Our target is an ATP-binding protein from Streptosporangiales: MSRSESLAAFLRVQAWRRLDRVESNDDGRNARSALALLDTAAYAACLPDDDPLILMLDEAGCYGPLGCEEFDPGEAATRLIRRWEGGEPHELLLAIPSVIAASG

Our starting binder is a nanobody, numbered sequentially along its chain: EVKLVESGGGLVQPGGSLRLSCAASGRNIKYYAMGWYRQTPGKQRDLVAGINDMGWTEYGDSVKGRFTISRDNTKNTVYLQMNSLKPEDTAVYYCAASNTDRLDDESIQYWGQGTQVTVSS

This is the structural model for those sequences.
Amino acid sequence: MSRSESLAAFLRVQAWRRLDRVESNDDGRNARSALALLDTAAYAACLPDDDPLILMLDEAGCYGPLGCEEFDPGEAATRLIRRWEGGEPHELLLAIPSVIAASG
Amino acid sequence: EVKLVESGGGLVQPGGSLRLSCAASGRNIKYYAMGWYRQTPGKQRDLVAGINDMGWTEYGDSVKGRFTISRDNTKNTVYLQMNSLKPEDTAVYYCAASNTDRLDDESIQYWGQGTQVTVSS
Repeated sequence: MSRSESLAAFLRVQAWRRLDRVESNDDGRNARSALALLDTAAYAACLPDDDPLILMLDEAGCYGPLGCEEFDPGEAATRLIRRWEGGEPHELLLAIPSVIAASG
Repeated sequence: EVKLVESGGGLVQPGGSLRLSCAASGRNIKYYAMGWYRQTPGKQRDLVAGINDMGWTEYGDSVKGRFTISRDNTKNTVYLQMNSLKPEDTAVYYCAASNTDRLDDESIQYWGQGTQVTVSS
């Protein structure tokens, strides 16, 4: 699995977690979050592994030790992703390194 | 839908401890970020402590190191252990649930009725 495919898979898992939480009194926020995360996953799946965004995420430590392609961005970035409720796909991906650096 | 009922409040001396419980019924709390808020008369509710479905916690600055939030999904219950209590901790404490992983006031779907904690000599 490529780094881009691993990122997309992670985002899809987070989207499905938001769908599991849908209730009539959530103001549509869970559905909107899920759709935004699925949109970001589709965007990410089209990126080559040498895309500047993928390289930036790698430099931020979002991929595991040598030889690991699995996307694992840590607690701070996972909180950002789980709370994402709209915006352009590239905006979420660009925010991940910033949140990791700020939590340092 | 979930219903939240707090218990464990009461009168305690400064420096004392209390453990609050929030029993949930209906949908299991595994679907929710859970929080404890407190309110003094004439003020807005303030977040005291939060815990999400991954077990990740957050605390208000005035209670860090003194209060501990925990959850037990098998008992459908959330706890707040309050140690080293001070008179400024006197408030009504509310259990809260959000399914958006956010614990700001606008994100809370369910509130308990509250339990009074009074810290005085």

All structures here are computed, and the effects on binding are estimates that no experiment has tested.

We begin with the swap D101T in the binder's CDR3, and the modelled interaction gets far weaker. In the starting design, D101 forms salt bridges with target R82 and R83, and its backbone hydrogen-bonds to R83. The variant cannot be placed reliably on the target, but the likely problem is that threonine offers those arginines no negative charge. The start remains the incumbent, the best design so far, on which we build.

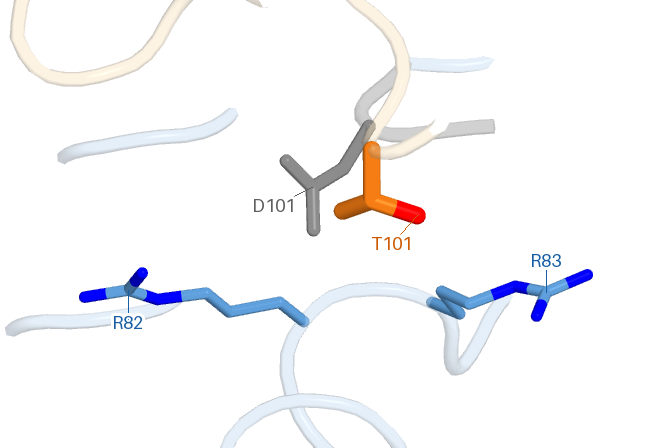
D101T beside target R82 and R83, with the old side chain in gray, the new one in orange and target residues in blue. Each close-up shows one of several predicted models, with close polar atoms joined by dashes; a bond that most other predictions lack is treated as absent in the text.

Next comes N99W, also in CDR3, which weakens the modelled interaction greatly. The incumbent's N99 hydrogen-bonds to target E23 and N30. We have no trustworthy pose for the tryptophan, though its large ring plausibly fits badly where a compact amide sat.

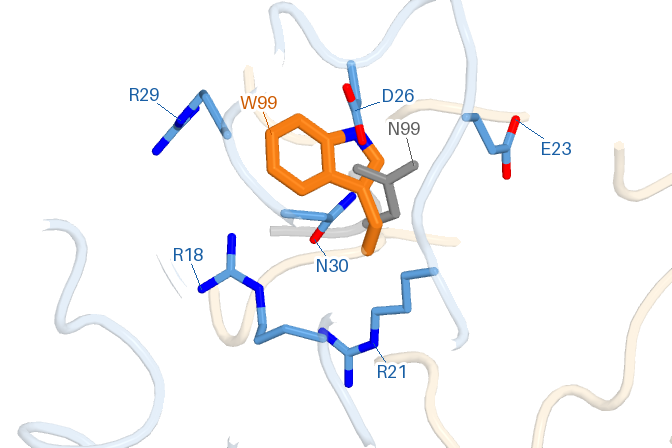
N99W among target R18, R21, E23, D26, R29 and N30.

Now pair D53M in CDR2 with Y110H in CDR3. The modelled interaction becomes much weaker, with no convincing pose. Binder D53 forms salt bridges with target R21 and R82, while binder Y110 lies against target E23 and hydrogen-bonds to it and N25. Methionine removes a charge and histidine shortens the ring's reach, so either could be responsible.

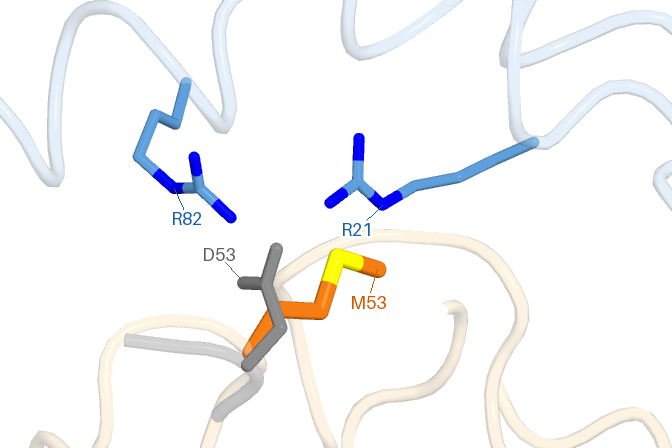
D53M near target R21 and R82, with the variant overlaid on the incumbent's pose.

With M54R in CDR2 and S107I in CDR3, we get a far weaker modelled interaction. Binder M54 only grazes target R17 and R82, and binder S107 hydrogen-bonds to target R29. A new arginine might be repelled there, and isoleucine has no hydroxyl, but the variant's placement is too uncertain to check either idea.

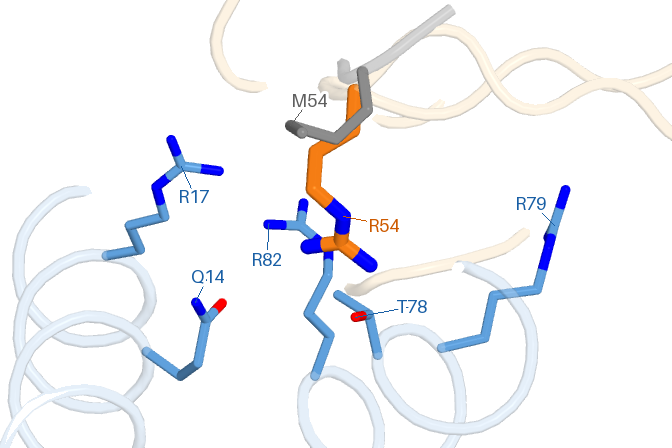
M54R, superimposed on the incumbent's pose, with target Q14, R17, T78, R79 and R82.

What about W56S in CDR2 together with T100G in CDR3? The modelled interaction weakens sharply, and no dependable pose emerges. Binder W56 rests against target E75, T78 and R79, and binder T100 against target R29. Both swaps remove packing surface, and glycine may also loosen the loop.

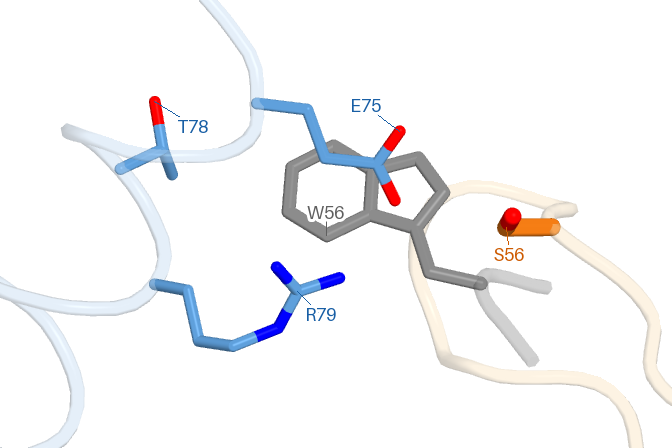
W56S alongside target E75, T78 and R79.

Back in CDR3, N99L makes the modelled interaction much weaker. Leucine is close to asparagine in size, yet its side chain cannot hydrogen-bond to target E23 or N30. The pose is unresolved, but the result suggests that polarity matters here.

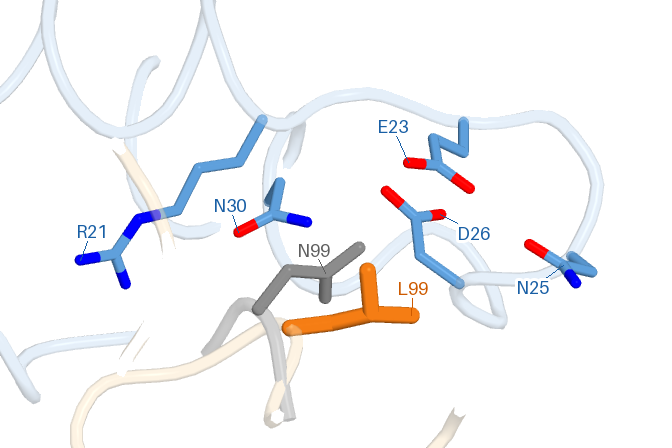
N99L surrounded by target R21, E23, N25, D26 and N30.

Combine N99L with Y32F in CDR1, and the modelled interaction is again far weaker than the incumbent's, without a reliable pose. Binder Y32 touches target E23 and hydrogen-bonds to it, and phenylalanine lacks its hydroxyl. Since N99L is so costly alone, we learn little about Y32F.

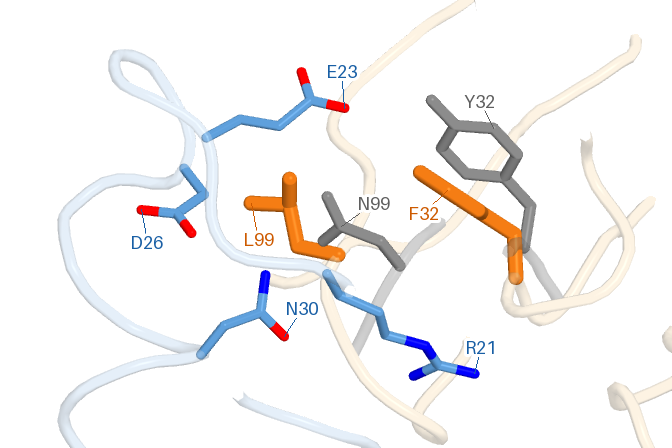
N99L and Y32F with target R21, E23, D26 and N30.

Two CDR3 swaps, T100G and Q109N, leave the modelled interaction much weaker. They trim the side chains that lean on target R29 and N25, respectively. Lost packing or a floppier loop could explain this, although we can neither place the variant with confidence nor separate the swaps.

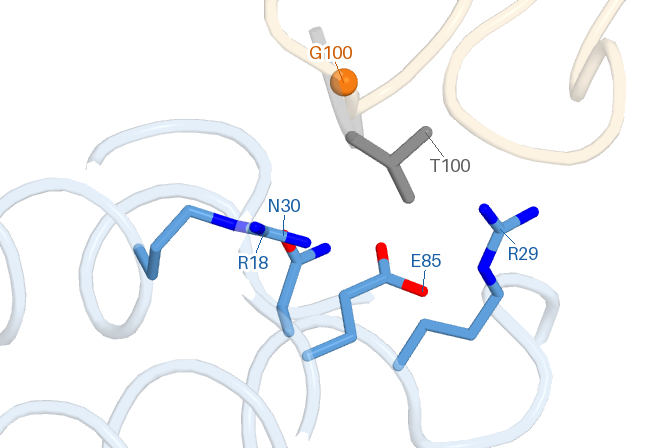
T100G, laid over the incumbent's pose, near target R18, R29, N30 and E85.

Take I108S, still in CDR3. The modelled interaction gets weaker, although neither side chain holds a consistent contact with the target. Elsewhere, binder D53 and D101 gain salt bridges to target R17, but binder N99 loses a hydrogen bond to target N30, and binder D101 and R102 each lose a link to target R83. The effect looks indirect, perhaps through the shape of the loop.

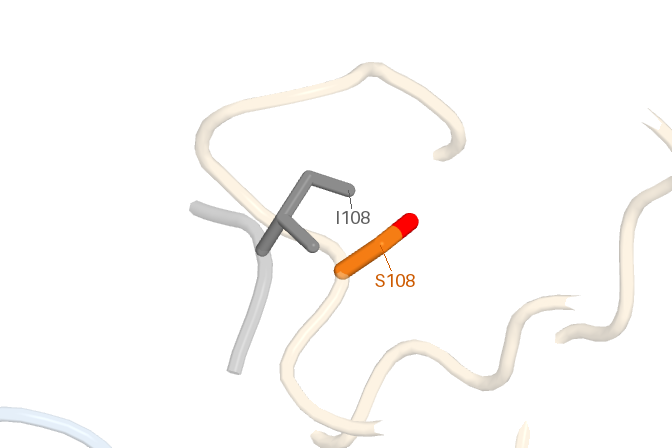
I108S, with no target residue near enough to draw.

Moving to CDR2, we try N52D, and the modelled interaction gets stronger. Binder N52 only brushes target R79 and R82, whereas D52 forms a salt bridge with R79. An acid of nearly the same shape seems to suit this arginine-rich helix. Binder D53 also gains a bridge to target R17, and binder M54 takes over from W56 in packing against target T78. Binder N99 loses a hydrogen bond to target N30, and binder D101 its bridge to target R82. We carry N52D forward in the new incumbent.

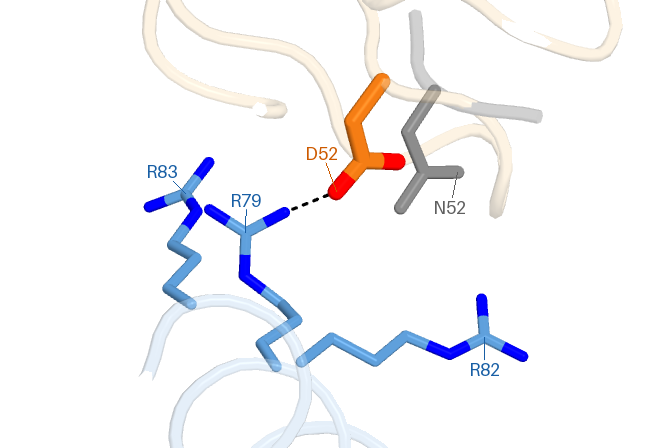
N52D facing target R79, R82 and R83.

From there, D52G and D53T together make the modelled interaction far weaker. In the incumbent, these CDR2 acids form salt bridges, D52 with target R79 and D53 with target R17, R21 and R82. The variant has no credible pose, which fits the loss of both charges.

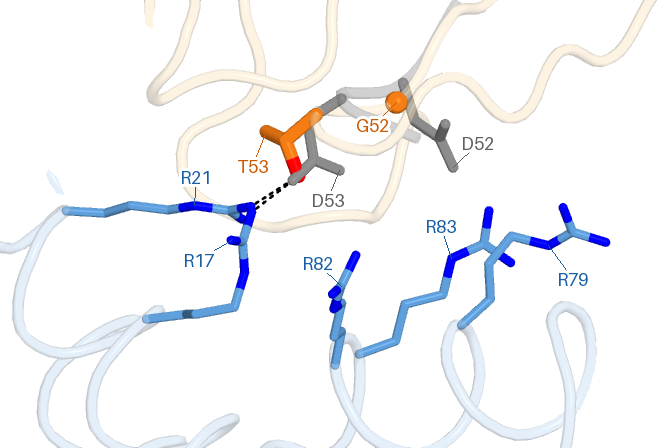
D52G and D53T with target R17, R21, R79, R82 and R83.

The single swap D53Q also gives a much weaker modelled interaction. Glutamine can still hydrogen-bond, but it cannot form salt bridges with target R17, R21 and R82. Although the pose is uncertain, we can infer that this position wants aspartate's charge, its short reach, or both.

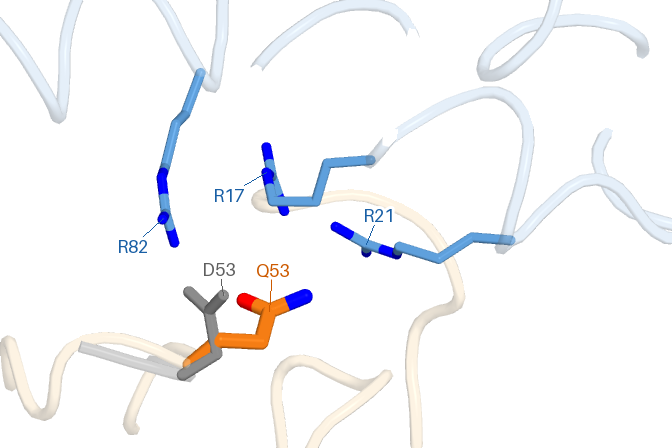
D53Q next to target R17, R21 and R82.

In CDR1, R27Q weakens the modelled interaction. Binder R27 forms a salt bridge with target E23 and hydrogen-bonds to the backbone of target D20, while glutamine makes no lasting contact. Target E23 also loses its hydrogen bond to the backbone of binder E1 and its packing with binder Y32. New hydrogen bonds from CDR3 apparently do not compensate.

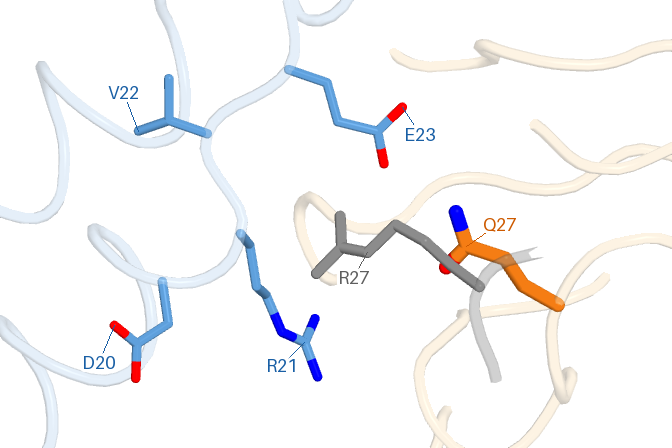
R27Q beside target D20, R21, V22 and E23.

Consider Y32A in CDR1 with N99H and Y110H in CDR3. The modelled interaction comes out far weaker. All three original residues hydrogen-bond to target E23, and the CDR3 pair also bond to target N25. Disrupting that shared network is a reasonable explanation, though we have no secure pose and cannot single out one swap.

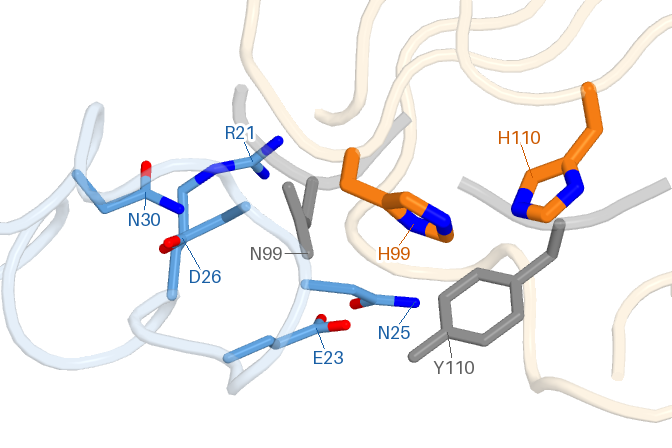
N99H and Y110H near target R21, E23, N25, D26 and N30.

Another variant joins M54R in CDR2 to T100W and Y110F in CDR3, and its modelled interaction is weaker. Binder M54 lies against target E75, T78 and R82; arginine there bridges to E75 but sits close to the like charge of R82. Binder T100 touches target R29, and tryptophan extends that to R18, N30, S33, R83 and E85. Phenylalanine, meanwhile, loses the tyrosine's hydrogen bonds to target E23 and N25. That loss and the repulsion may outweigh the added packing.

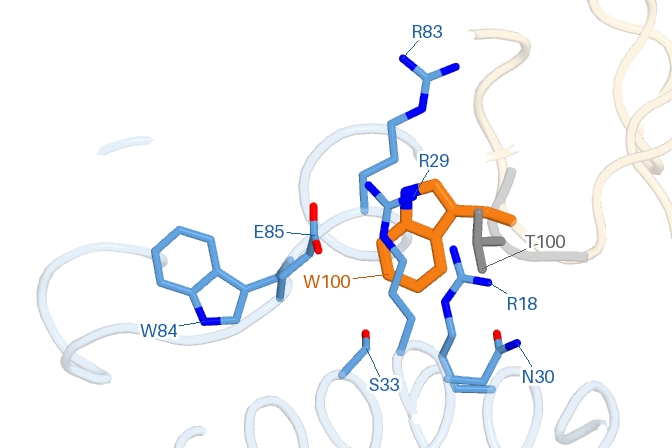
T100W amid target R18, R29, N30, S33, R83, W84 and E85.

With R27I in CDR1, the modelled interaction is essentially unchanged. Like glutamine, isoleucine gives up the contacts with target D20 and E23, while binder N99 and T100 gain hydrogen bonds to target R21, N30 and R18. So losing the arginine's contacts cannot by itself account for R27Q, and the contacts don't explain why the two differ. The incumbent keeps R27.

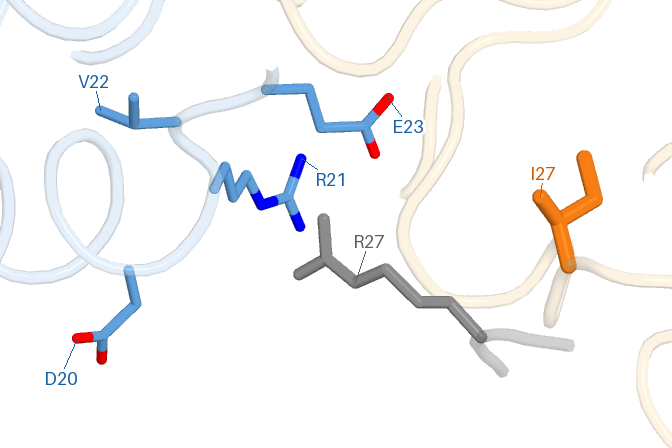
R27I alongside target D20, R21, V22 and E23.

Now we make K30R in CDR1 with R102K and Q109N in CDR3. The modelled interaction strengthens. Binder position 30 loses a faint contact with target R21, and position 109 eases away from target N25. Binder K102 settles against target R83 while staying near the like charge of target R29, and binder R27 gains a hydrogen bond to the backbone of target R21. Those gains may help, but no swap is isolated. All three pass into the incumbent.

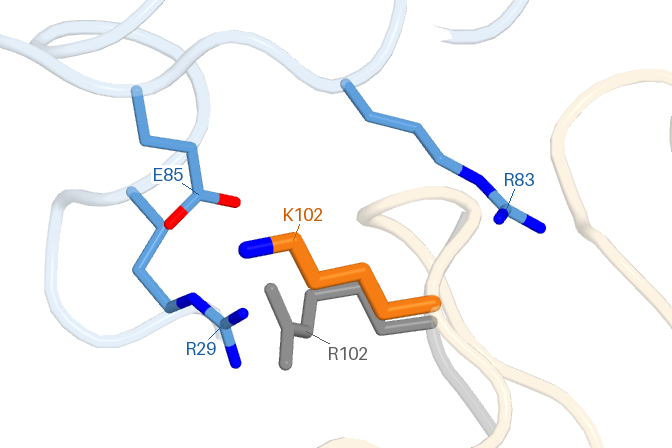
R102K with target R29, R83 and E85.

The neighbouring CDR3 swaps N99S and T100L give a stronger modelled interaction. Binder N99 was hydrogen-bonding to target E23, N25 and N30. S99 instead nestles against target R21 and E23, bonding to N30, to the backbone of R21 and, through its own backbone, to R18. Binder L100 keeps threonine's packing against target R29 and adds N30. Binder D101 trades a salt bridge with target R21 for one with R18, and binder K102 gains links to target E85 and R83, though binder E1 and R27 each lose a hydrogen bond. Perhaps the small, polar serine lets the loop seat better, but the credit belongs to the pair, and the incumbent takes both.

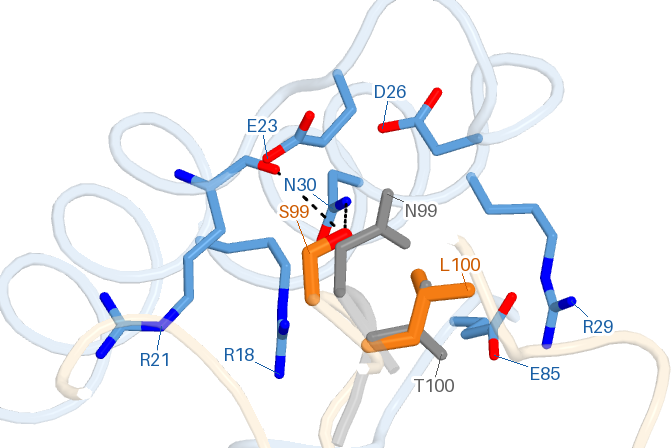
N99S and T100L among target R18, R21, E23, D26, R29, N30 and E85.

Put Y31Q and Y32H in CDR1 with W56K in CDR2, and the modelled interaction gets far weaker. Binder Q31 still touches target R21, but exchanges a backbone hydrogen bond to it for a bond to target D20. Binder H32 keeps a hydrogen bond to target E23 and loses the packing. Binder K56 brings a positive charge against target R79, where tryptophan lay, and binder D53 loses its bridge to target R21. Repulsion and reduced aromatic surface may both contribute. The incumbent stands.

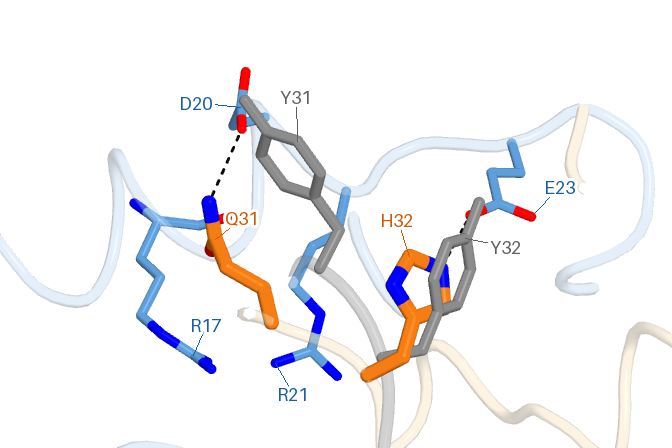
Y31Q and Y32H near target R17, D20, R21 and E23.

The best design overall therefore carries K30R, N52D, N99S, T100L, R102K and Q109N. Its modelled interaction is far stronger than the start's, and its interface is predicted with moderate confidence.

Here is its sequence: EVKLVESGGGLVQPGGSLRLSCAASGRNIRYYAMGWYRQTPGKQRDLVAGIDDMGWTEYGDSVKGRFTISRDNTKNTVYLQMNSLKPEDTAVYYCAASSLDKLDDESINYWGQGTQVTVSS

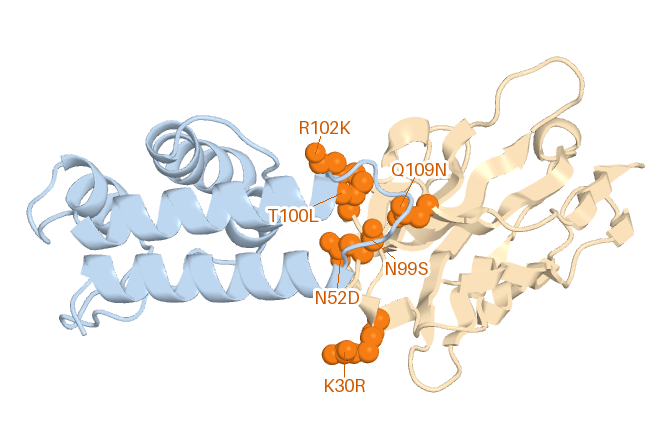
The whole final complex, with the target in pale blue, the binder in pale orange and side chains that differ from the start as orange spheres.

So what does this target want from a binder? The predictions favor acids facing its arginines. Binder D53 bridges to target R17, R21 and R82, and binder D101 to target R18, and a single neutral swap at either position is very costly. Aspartate is also favored at binder position 52, although its bridge to target R79 is not among the best design's contacts.

Around target E23, the predictions favor keeping binder Y32 and Y110, which both pack and hydrogen-bond, with binder Y31 against target R21. Binder position 99 does best small and polar, as serine paired with a leucine at 100 that covers target R29 and N30. Binder M54 and W56 supply packing along the target helix from E75 to R82, while binder K102, S107 and N109 meet target E85, R29 and N25, respectively. Most of these preferences rest on combined swaps, so hold them more loosely.

The predictions argue against neutralizing those acids, putting a bulky or greasy side chain at binder position 99, or replacing binder I108 with serine, even though it makes no lasting contact. More tentatively, they disfavor glycine at binder position 100 and positive charges at 54 or 56, beside the target's arginines.